# Redesigning a minibinder for a bacterial acyl-CoA thioesterase

Our target was a bacterial acyl-CoA thioesterase: MMPRDTNAQGTIFGGVILSYIDQAGAIEARRQGANIMLTVAMDKITFHQPVFVGDLVSFWTETIRIGNTSITVKVVVDVFRGNGSAQKLLVTEAQVVYVNVGEDRKPAPIRRAG

We started from this minibinder: RPSPSLQIVFFYPDDGGDPRVVGFVSPSDNVTRAELERIERRAFEILESGSVEAAAAFLRDAIRRLQ

The predicted pose of the binder on its target:
Amino acid sequence: MMPRDTNAQGTIFGGVILSYIDQAGAIEARRQGANIMLTVAMDKITFHQPVFVGDLVSFWTETIRIGNTSITVKVVVDVFRGNGSAQKLLVTEAQVVYVNVGEDRKPAPIRRAG
Amino acid sequence: RPSPSLQIVFFYPDDGGDPRVVGFVSPSDNVTRAELERIERRAFEILESGSVEAAAAFLRDAIRRLQ
Repeated sequence: MMPRDTNAQGTIFGGVILSYIDQAGAIEARRQGANIMLTVAMDKITFHQPVFVGDLVSFWTETIRIGNTSITVKVVVDVFRGNGSAQKLLVTEAQVVYVNVGEDRKPAPIRRAG
Repeated sequence: RPSPSLQIVFFYPDDGGDPRVVGFVSPSDNVTRAELERIERRAFEILESGSVEAAAAFLRDAIRRLQ
């Protein structure tokens, strides 16, 4: 099995963090009414801090736009550094766009609770 | 109507093991961001003084009680 999550210095690869950003955003999009969805964009990503083995990593989501067939979720990634620091550090922010689709994989209106 | 925040917490063991996903939390009328931040900080305190497994157990229990 590849050491897919870390490099030799214990830094978590950025791609791993991106995959969890996508997962966190999809859960929020589902709660807002999306059912089957496709991720169509991930934007405004800058890594401000590395993530190391031993960190407690948190993904905070907020829906910032609901369109007819799409949902945009802001995901903020924080760490508590596992090296004894009590400081919470911002790792990255992202905006992820999901499109709600039907069984045919074509865009479908988002069902709102009612 | 509040737009909820959702927290996903990973622990990365010092030995380079797989990251742990503890769970997802949906804020409700009775659960604020500040309450989630307190749980997060408490989990970190447990992690610093104990084991990843103890911190994960605390988080799973805390999340279950909120849902």

Every structure and every effect on binding here was computed rather than measured.

## 1. S5G+V21R+F44Y

We begin with S5G+V21R+F44Y, which improved predicted binding and became the parent for the next variant. On the binder's first strand, S5 had only grazed the target, whereas G5 hydrogen-bonded to the backbone of target T61. On the second strand, R21 kept valine's packing against target Y20 and added a hydrogen bond to it. In the first helix, Y44 still lay against target F80, but could now hydrogen-bond to the backbone of target R81 and S85. Any of these replacements may have contributed.

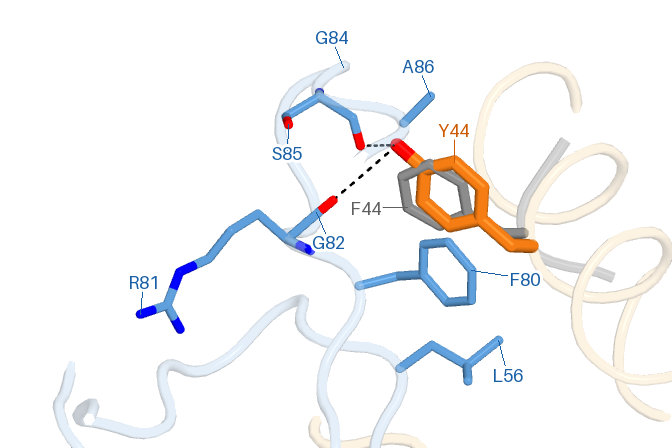
F44Y, with the old side chain gray, the new one orange, and target residues including F80, R81 and S85 blue. In every panel, a dashed line is a polar contact in that particular model; the description keeps to bonds found in a majority of the models.

## 2. F11P+R33Q+E40D

With F11P+R33Q+E40D, predicted binding was greatly reduced. The variant could not be placed reliably, so let's look at the parent. There, F11 sat among target I12, V16, I17 and Y20, R33 rested on target W60, and E40 formed a salt bridge with target K88. Proline lacks the backbone NH used in strand pairing and aspartate has less reach than glutamate, so there was more than one plausible cause.

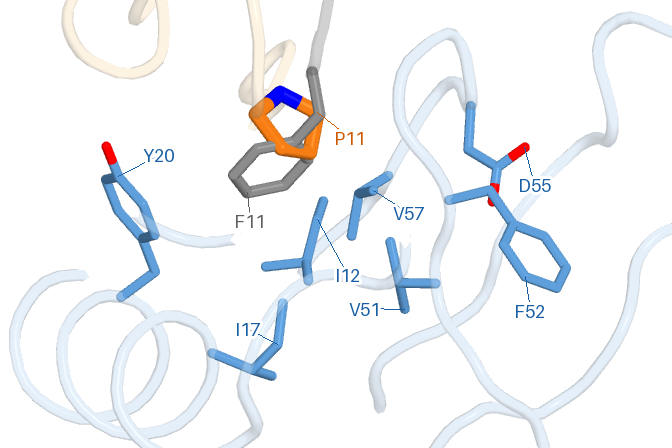
F11P beside target I12, I17, Y20 and V57.

## 3. L6P+Y44F+L47R

The modelled interface deteriorated with L6P+Y44F+L47R. P6 kept leucine's contact with target W60 but lost S58, F44 gave up tyrosine's hydrogen bonds, and R47 traded packing on target L56 for a hydrogen bond to the backbone of G54. The binder shifted, and its V9 and F11 lost backbone pairing with target V57 and G54, perhaps because proline distorted the strand.

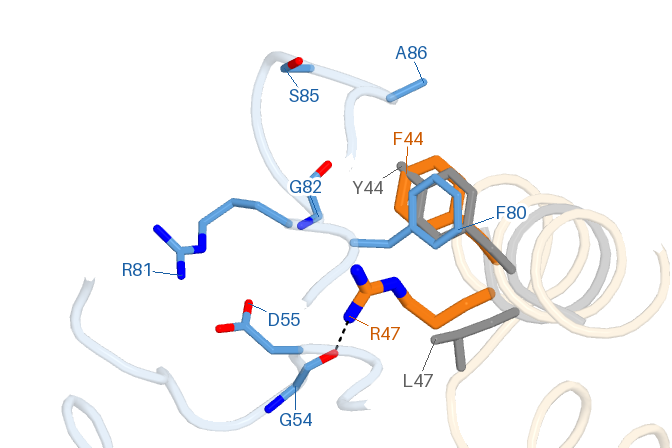
Y44F and L47R with target G54, F80, R81 and A86.

## 4. E40A

E40A alone reduced predicted binding sharply. From the binder's helix, glutamate had hydrogen-bonded to target S58, packed against W60 and F80, and paired its charge with K88. Alanine merely brushed target L56. We can infer that this network was worth far more than any repulsion between the glutamate and nearby target D78.

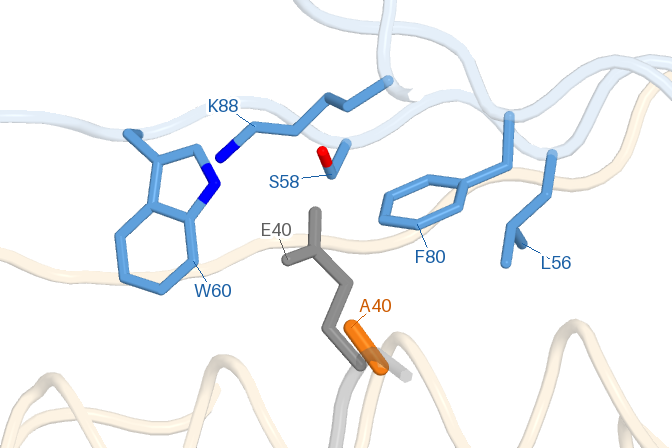
E40A facing target S58, W60, F80 and K88.

## 5. Q7E+Y12F+L47Y

Next came Q7E+Y12F+L47Y, and the modelled interface deteriorated severely. Q7 had paired with the backbone of target F59, and E7 no longer did. Binder position 12 stayed peripheral, while Y47 contacted target G54 where leucine had met L56. As the binder moved, its F11 lost target V16, I17 and V51, which suggests that the first strand had loosened.

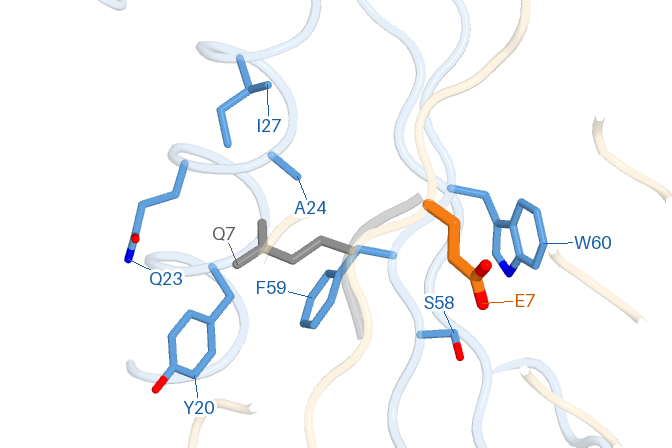
Q7E near target Y20, Q23 and F59.

## 6. P19V+E37R+A43L

Predicted binding was reduced by P19V+E37R+A43L. V19 touched target I12 more lightly than proline had, and L43 packed against target L56, which alanine had hardly reached. R37 stayed on target W60 and gained a salt bridge with D78, but also brought positive charge close to K88. That repulsion may have offset the gains, although the contacts leave the cause open.

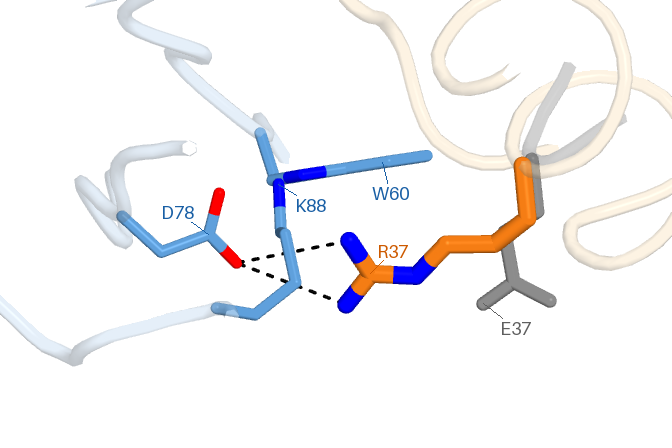
E37R with target W60, D78 and K88.

## 7. F10I+P19V+D29G

F10I+P19V+D29G improved the modelled interface and gave us a new parent. I10 packed on target L56 as phenylalanine had. V19 exchanged proline's packing on target I12 for glancing contact with I12 and V53, and G29, in a binder loop, dropped aspartate's faint contact with target R31. These contacts do not explain the gain.

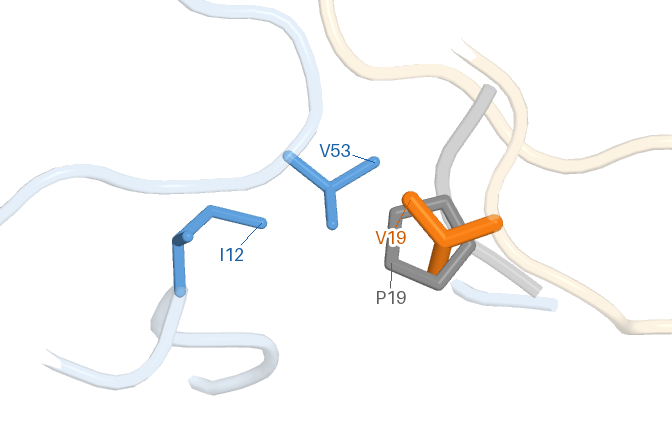
P19V next to target I12 and V53.

## 8. E48R

E48R left predicted binding essentially unchanged, and the parent stayed. The helix glutamate had hydrogen-bonded to the backbone of target G84, while arginine only skimmed G84 and A86. That hydrogen bond apparently contributed little.

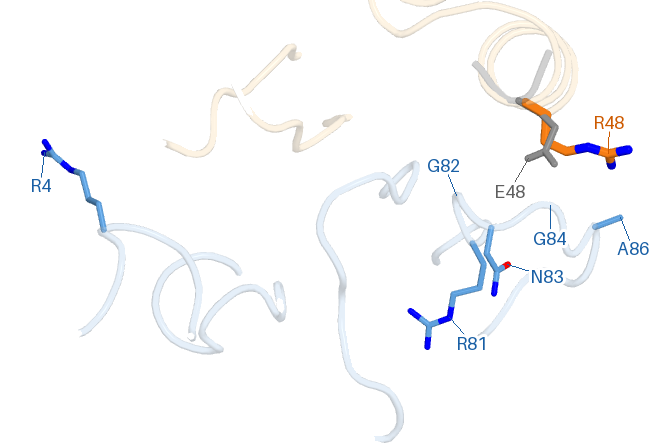
E48R beside the target loop containing G82, G84 and A86.

## 9. P13R

Predicted binding improved with P13R, which was carried forward. Proline, in the binder's first strand, had packed on target V53, and arginine made only slight contact with G10 and V53. Elsewhere, binder V19 settled against target T6 and V53, while binder I10 lost its packing on target L56. The benefit may have been indirect, with the removal of proline letting the strands adjust.

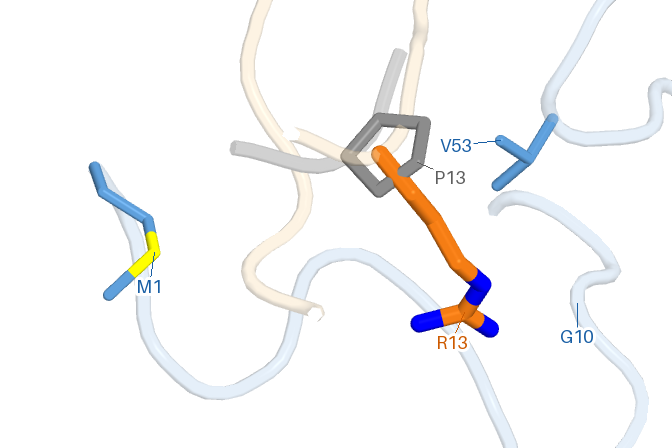
P13R with target M1, G10 and V53.

## 10. G5S+V9P+E48R

A large reduction in predicted binding followed G5S+V9P+E48R. S5 kept the backbone pairing with target T61 and added a hydrogen bond to E28, while R48 lost glutamate's packing on target G82. P9 lost both valine's packing on target Y20 and its backbone hydrogen bond with V57. Proline is the likeliest culprit, since it interrupts strand pairing and E48R alone had made little difference.

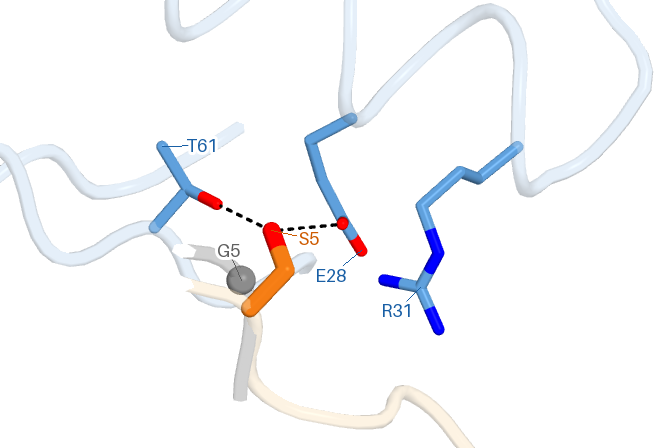
G5S near target E28, R31 and T61.

## 11. L36I

Now consider L36I, with which the modelled interface deteriorated markedly. Both leucine and isoleucine packed against target W60, so the contacts offer no clear explanation. Isoleucine branches closer to the backbone, and it may have suited the binder's helix, or the fit against the tryptophan ring, less well.

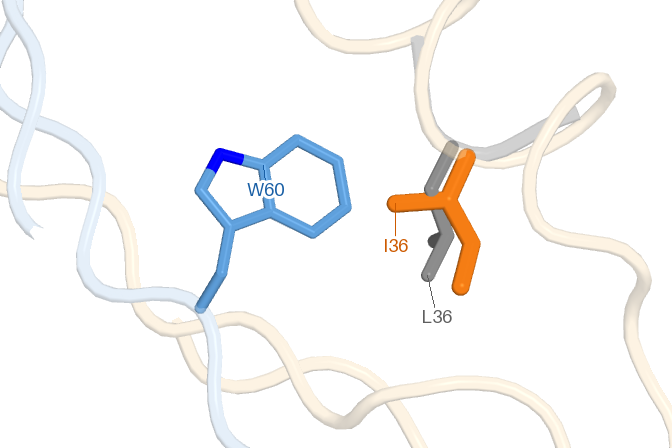
L36I against target W60.

## 12. Q7M+R33K+L36I

Q7M+R33K+L36I greatly reduced predicted binding. M7 preserved the backbone pairing with target F59, exchanging glutamine's hydrogen bond to Q23 for packing on Y20, A24 and F59. K33 and I36 both stayed on target W60, though binder E40 lost its packing there. Because L36I had been so costly alone, we cannot judge the other two replacements.

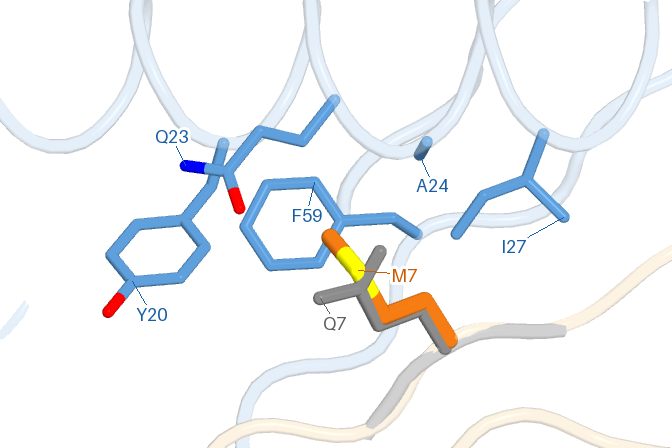
Q7M among target Y20, Q23, A24 and F59.

## 13. P2V+G5Y+V19Y

In P2V+G5Y+V19Y, the modelled interface deteriorated substantially. Binder position 2 had no lasting contact before or after. Y5 retained the backbone pairing with target T61 and added packing on A24, I27 and R31, whereas Y19 lost valine's hold on target T6 and V53. One or both rings may have been too bulky for their sites.

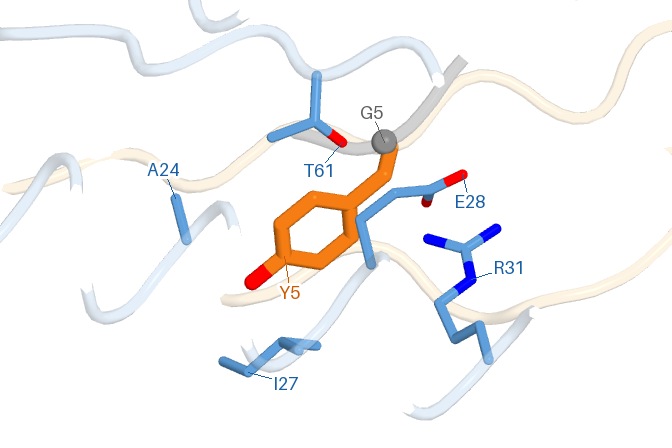
G5Y with target A24, I27, R31 and T61.

## 14. L6I+L36K+Y44L

For L6I+L36K+Y44L, predicted binding was much reduced. I6 lost leucine's packing on target S58 and W60. L44 still met target F80 and A86 but had no hydroxyl to offer the backbone of R81. K36 stayed on target W60 and gained a hydrogen bond to S58 and a salt bridge with D78, while approaching the like charge of K88. Binder E37 and E40 both lost packing on target W60, so the new polar contacts may have displaced more useful ones.

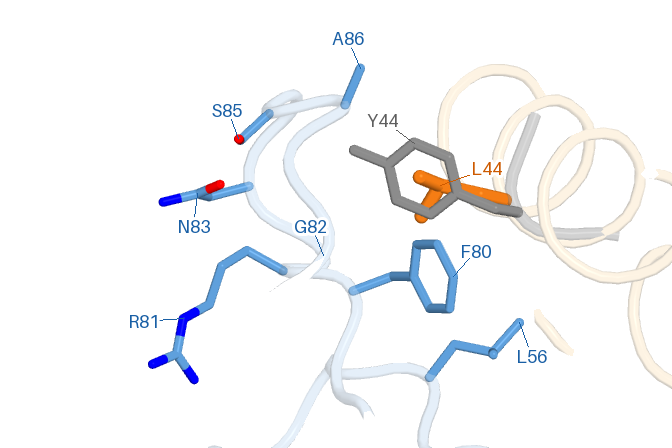
Y44L beside target F80, R81 and A86.

## 15. F11L+L36I+E40A

F11L+L36I+E40A brought a steep reduction in predicted binding. No dependable arrangement of the complex emerged. In the parent, F11 had packed among target I12, V16, Y20 and V57, and both L36 and E40 had met target W60. The two helix replacements had each been damaging alone, so the effect of leucine at binder position 11 remained unknown.

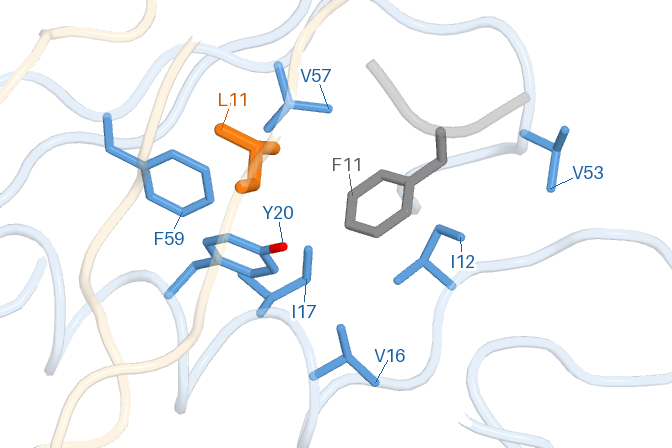
F11L, superimposed on the parent's pose, with target I12, V16, Y20 and V57.

## 16. R13W+R21K+E37I

The modelled interface deteriorated greatly with R13W+R21K+E37I. W13, like arginine, hardly met the target, and I37 kept the packing on target W60. But the parent's R21 had formed a salt bridge with target D5 as well as packing and hydrogen-bonding with Y20, and K21 held none of these in the shifted complex. Positive charge alone may not substitute for arginine's broad, flat guanidinium group.

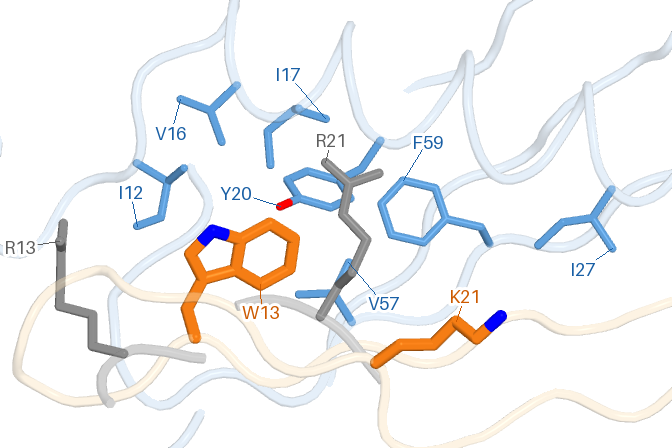
R13W and R21K, with the parent binder superimposed on the new pose, near target I12, V16, Y20 and F59.

## 17. G23E

With G23E, predicted binding stayed about level, and the replacement was not kept. Glycine, on the binder's second strand, had made no persistent contact, while glutamate packed against target Y20 and hydrogen-bonded to it. Meanwhile binder P4 and S28 lost their packing on target W60 and R31, so gains and losses may have cancelled.

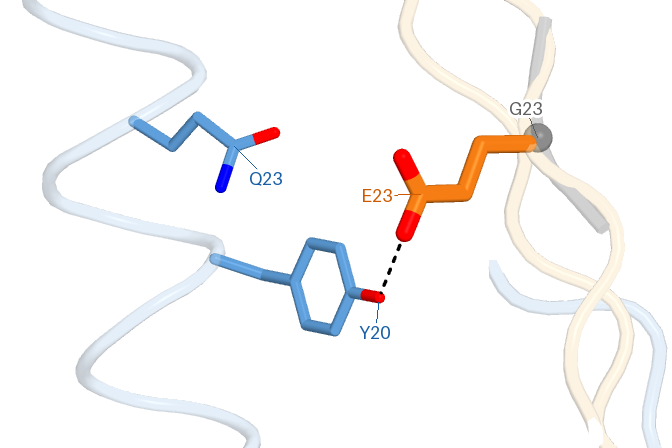
G23E next to target Y20 and Q23.

## 18. L6D+F11M+E37R

L6D+F11M+E37R reduced predicted binding severely. D6 hydrogen-bonded to target T61 but lost leucine's packing on S58. M11 kept target I12 and Y20 and reached F59, but missed V16 and V57, which the aromatic ring had covered. R37 put positive charge near target K88. The binder shifted and its G5 lost the pairing with target T61, so the damage may have been spread over several sites.

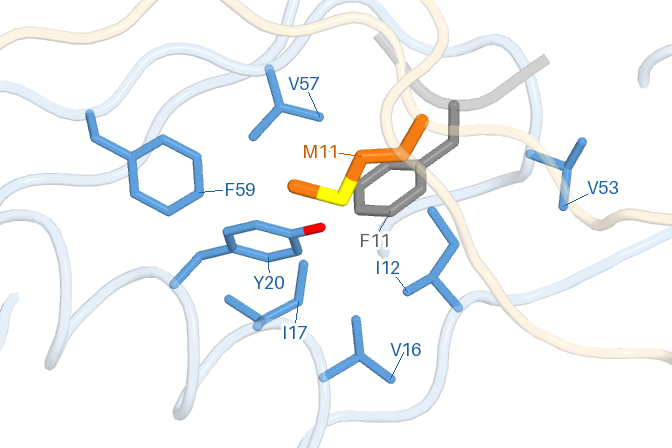
F11M among target I12, V16, Y20, V57 and F59.

## 19. E48R

E48R, now on the parent carrying R13, left the modelled interface about as good as before and was not adopted. Glutamate had rested against target G82, and arginine rested against G84. This edge of the interface seemed to accept either charge.

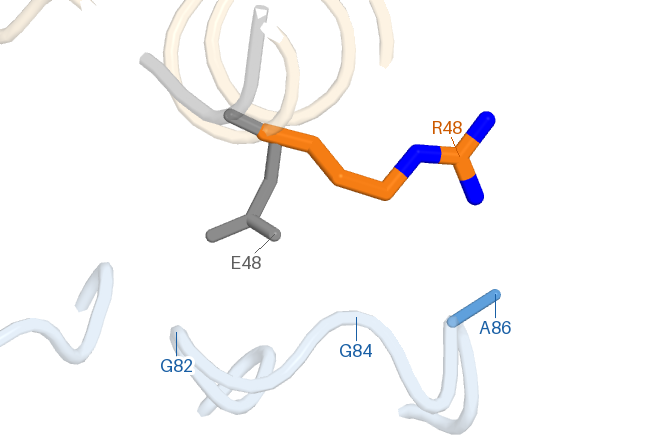
E48R with target G82, G84 and A86.

## What this target wants from a binder

The best design was variant 9, which carried S5G+F10I+P13R+P19V+V21R+D29G+F44Y. Its interface was modelled with confidence, and its predicted binding was greatly improved over the start.

Here is its sequence: RPSPGLQIVIFYRDDGGDVRRVGFVSPSGNVTRAELERIERRAYEILESGSVEAAAAFLRDAIRRLQ

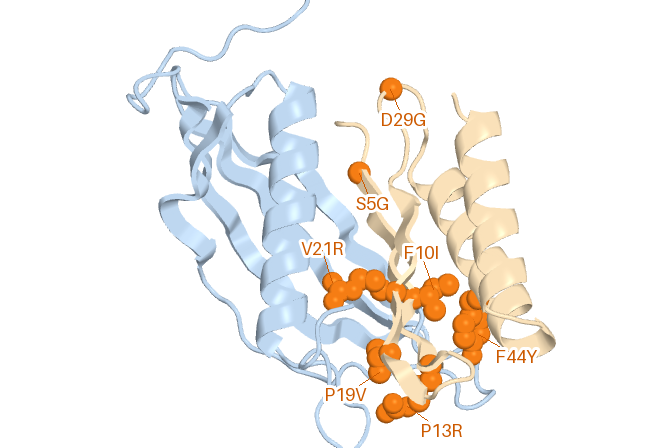
The final complex, with the target pale blue, the binder pale orange, and side chains that differ from the start as orange spheres.

So what should you take away? First, the predictions favor a binder strand whose positions 5, 7, 9 and 11 pair with the backbone of target T61, F59, V57 and G54. The best version had glycine at 5, leucine at 6 against target W60, glutamine at 7 reaching target Q23, valine at 9, and phenylalanine at 11 in the hydrophobic patch formed by target I12, V16, Y20 and V57.

Second, they favor a helix covering target W60 and F80. The clearest evidence was for leucine at binder position 36 and for glutamate at 40, which reached target S58 and K88. Tyrosine at 44, combining a ring with a hydrogen bond donor, also appears favored, as does arginine at 21 on the second strand, facing target D5 and Y20. Both, however, were changed only alongside other residues.

Finally, the predictions prefer arginine to proline at binder position 13, tolerate glutamate at 23 and either charge at 48, and argue directly against isoleucine at 36 and alanine at 40. With less certainty, they suggest avoiding proline in the pairing strand, bulky rings at 5 and 19, and positive charge at 36 or 37 near target K88.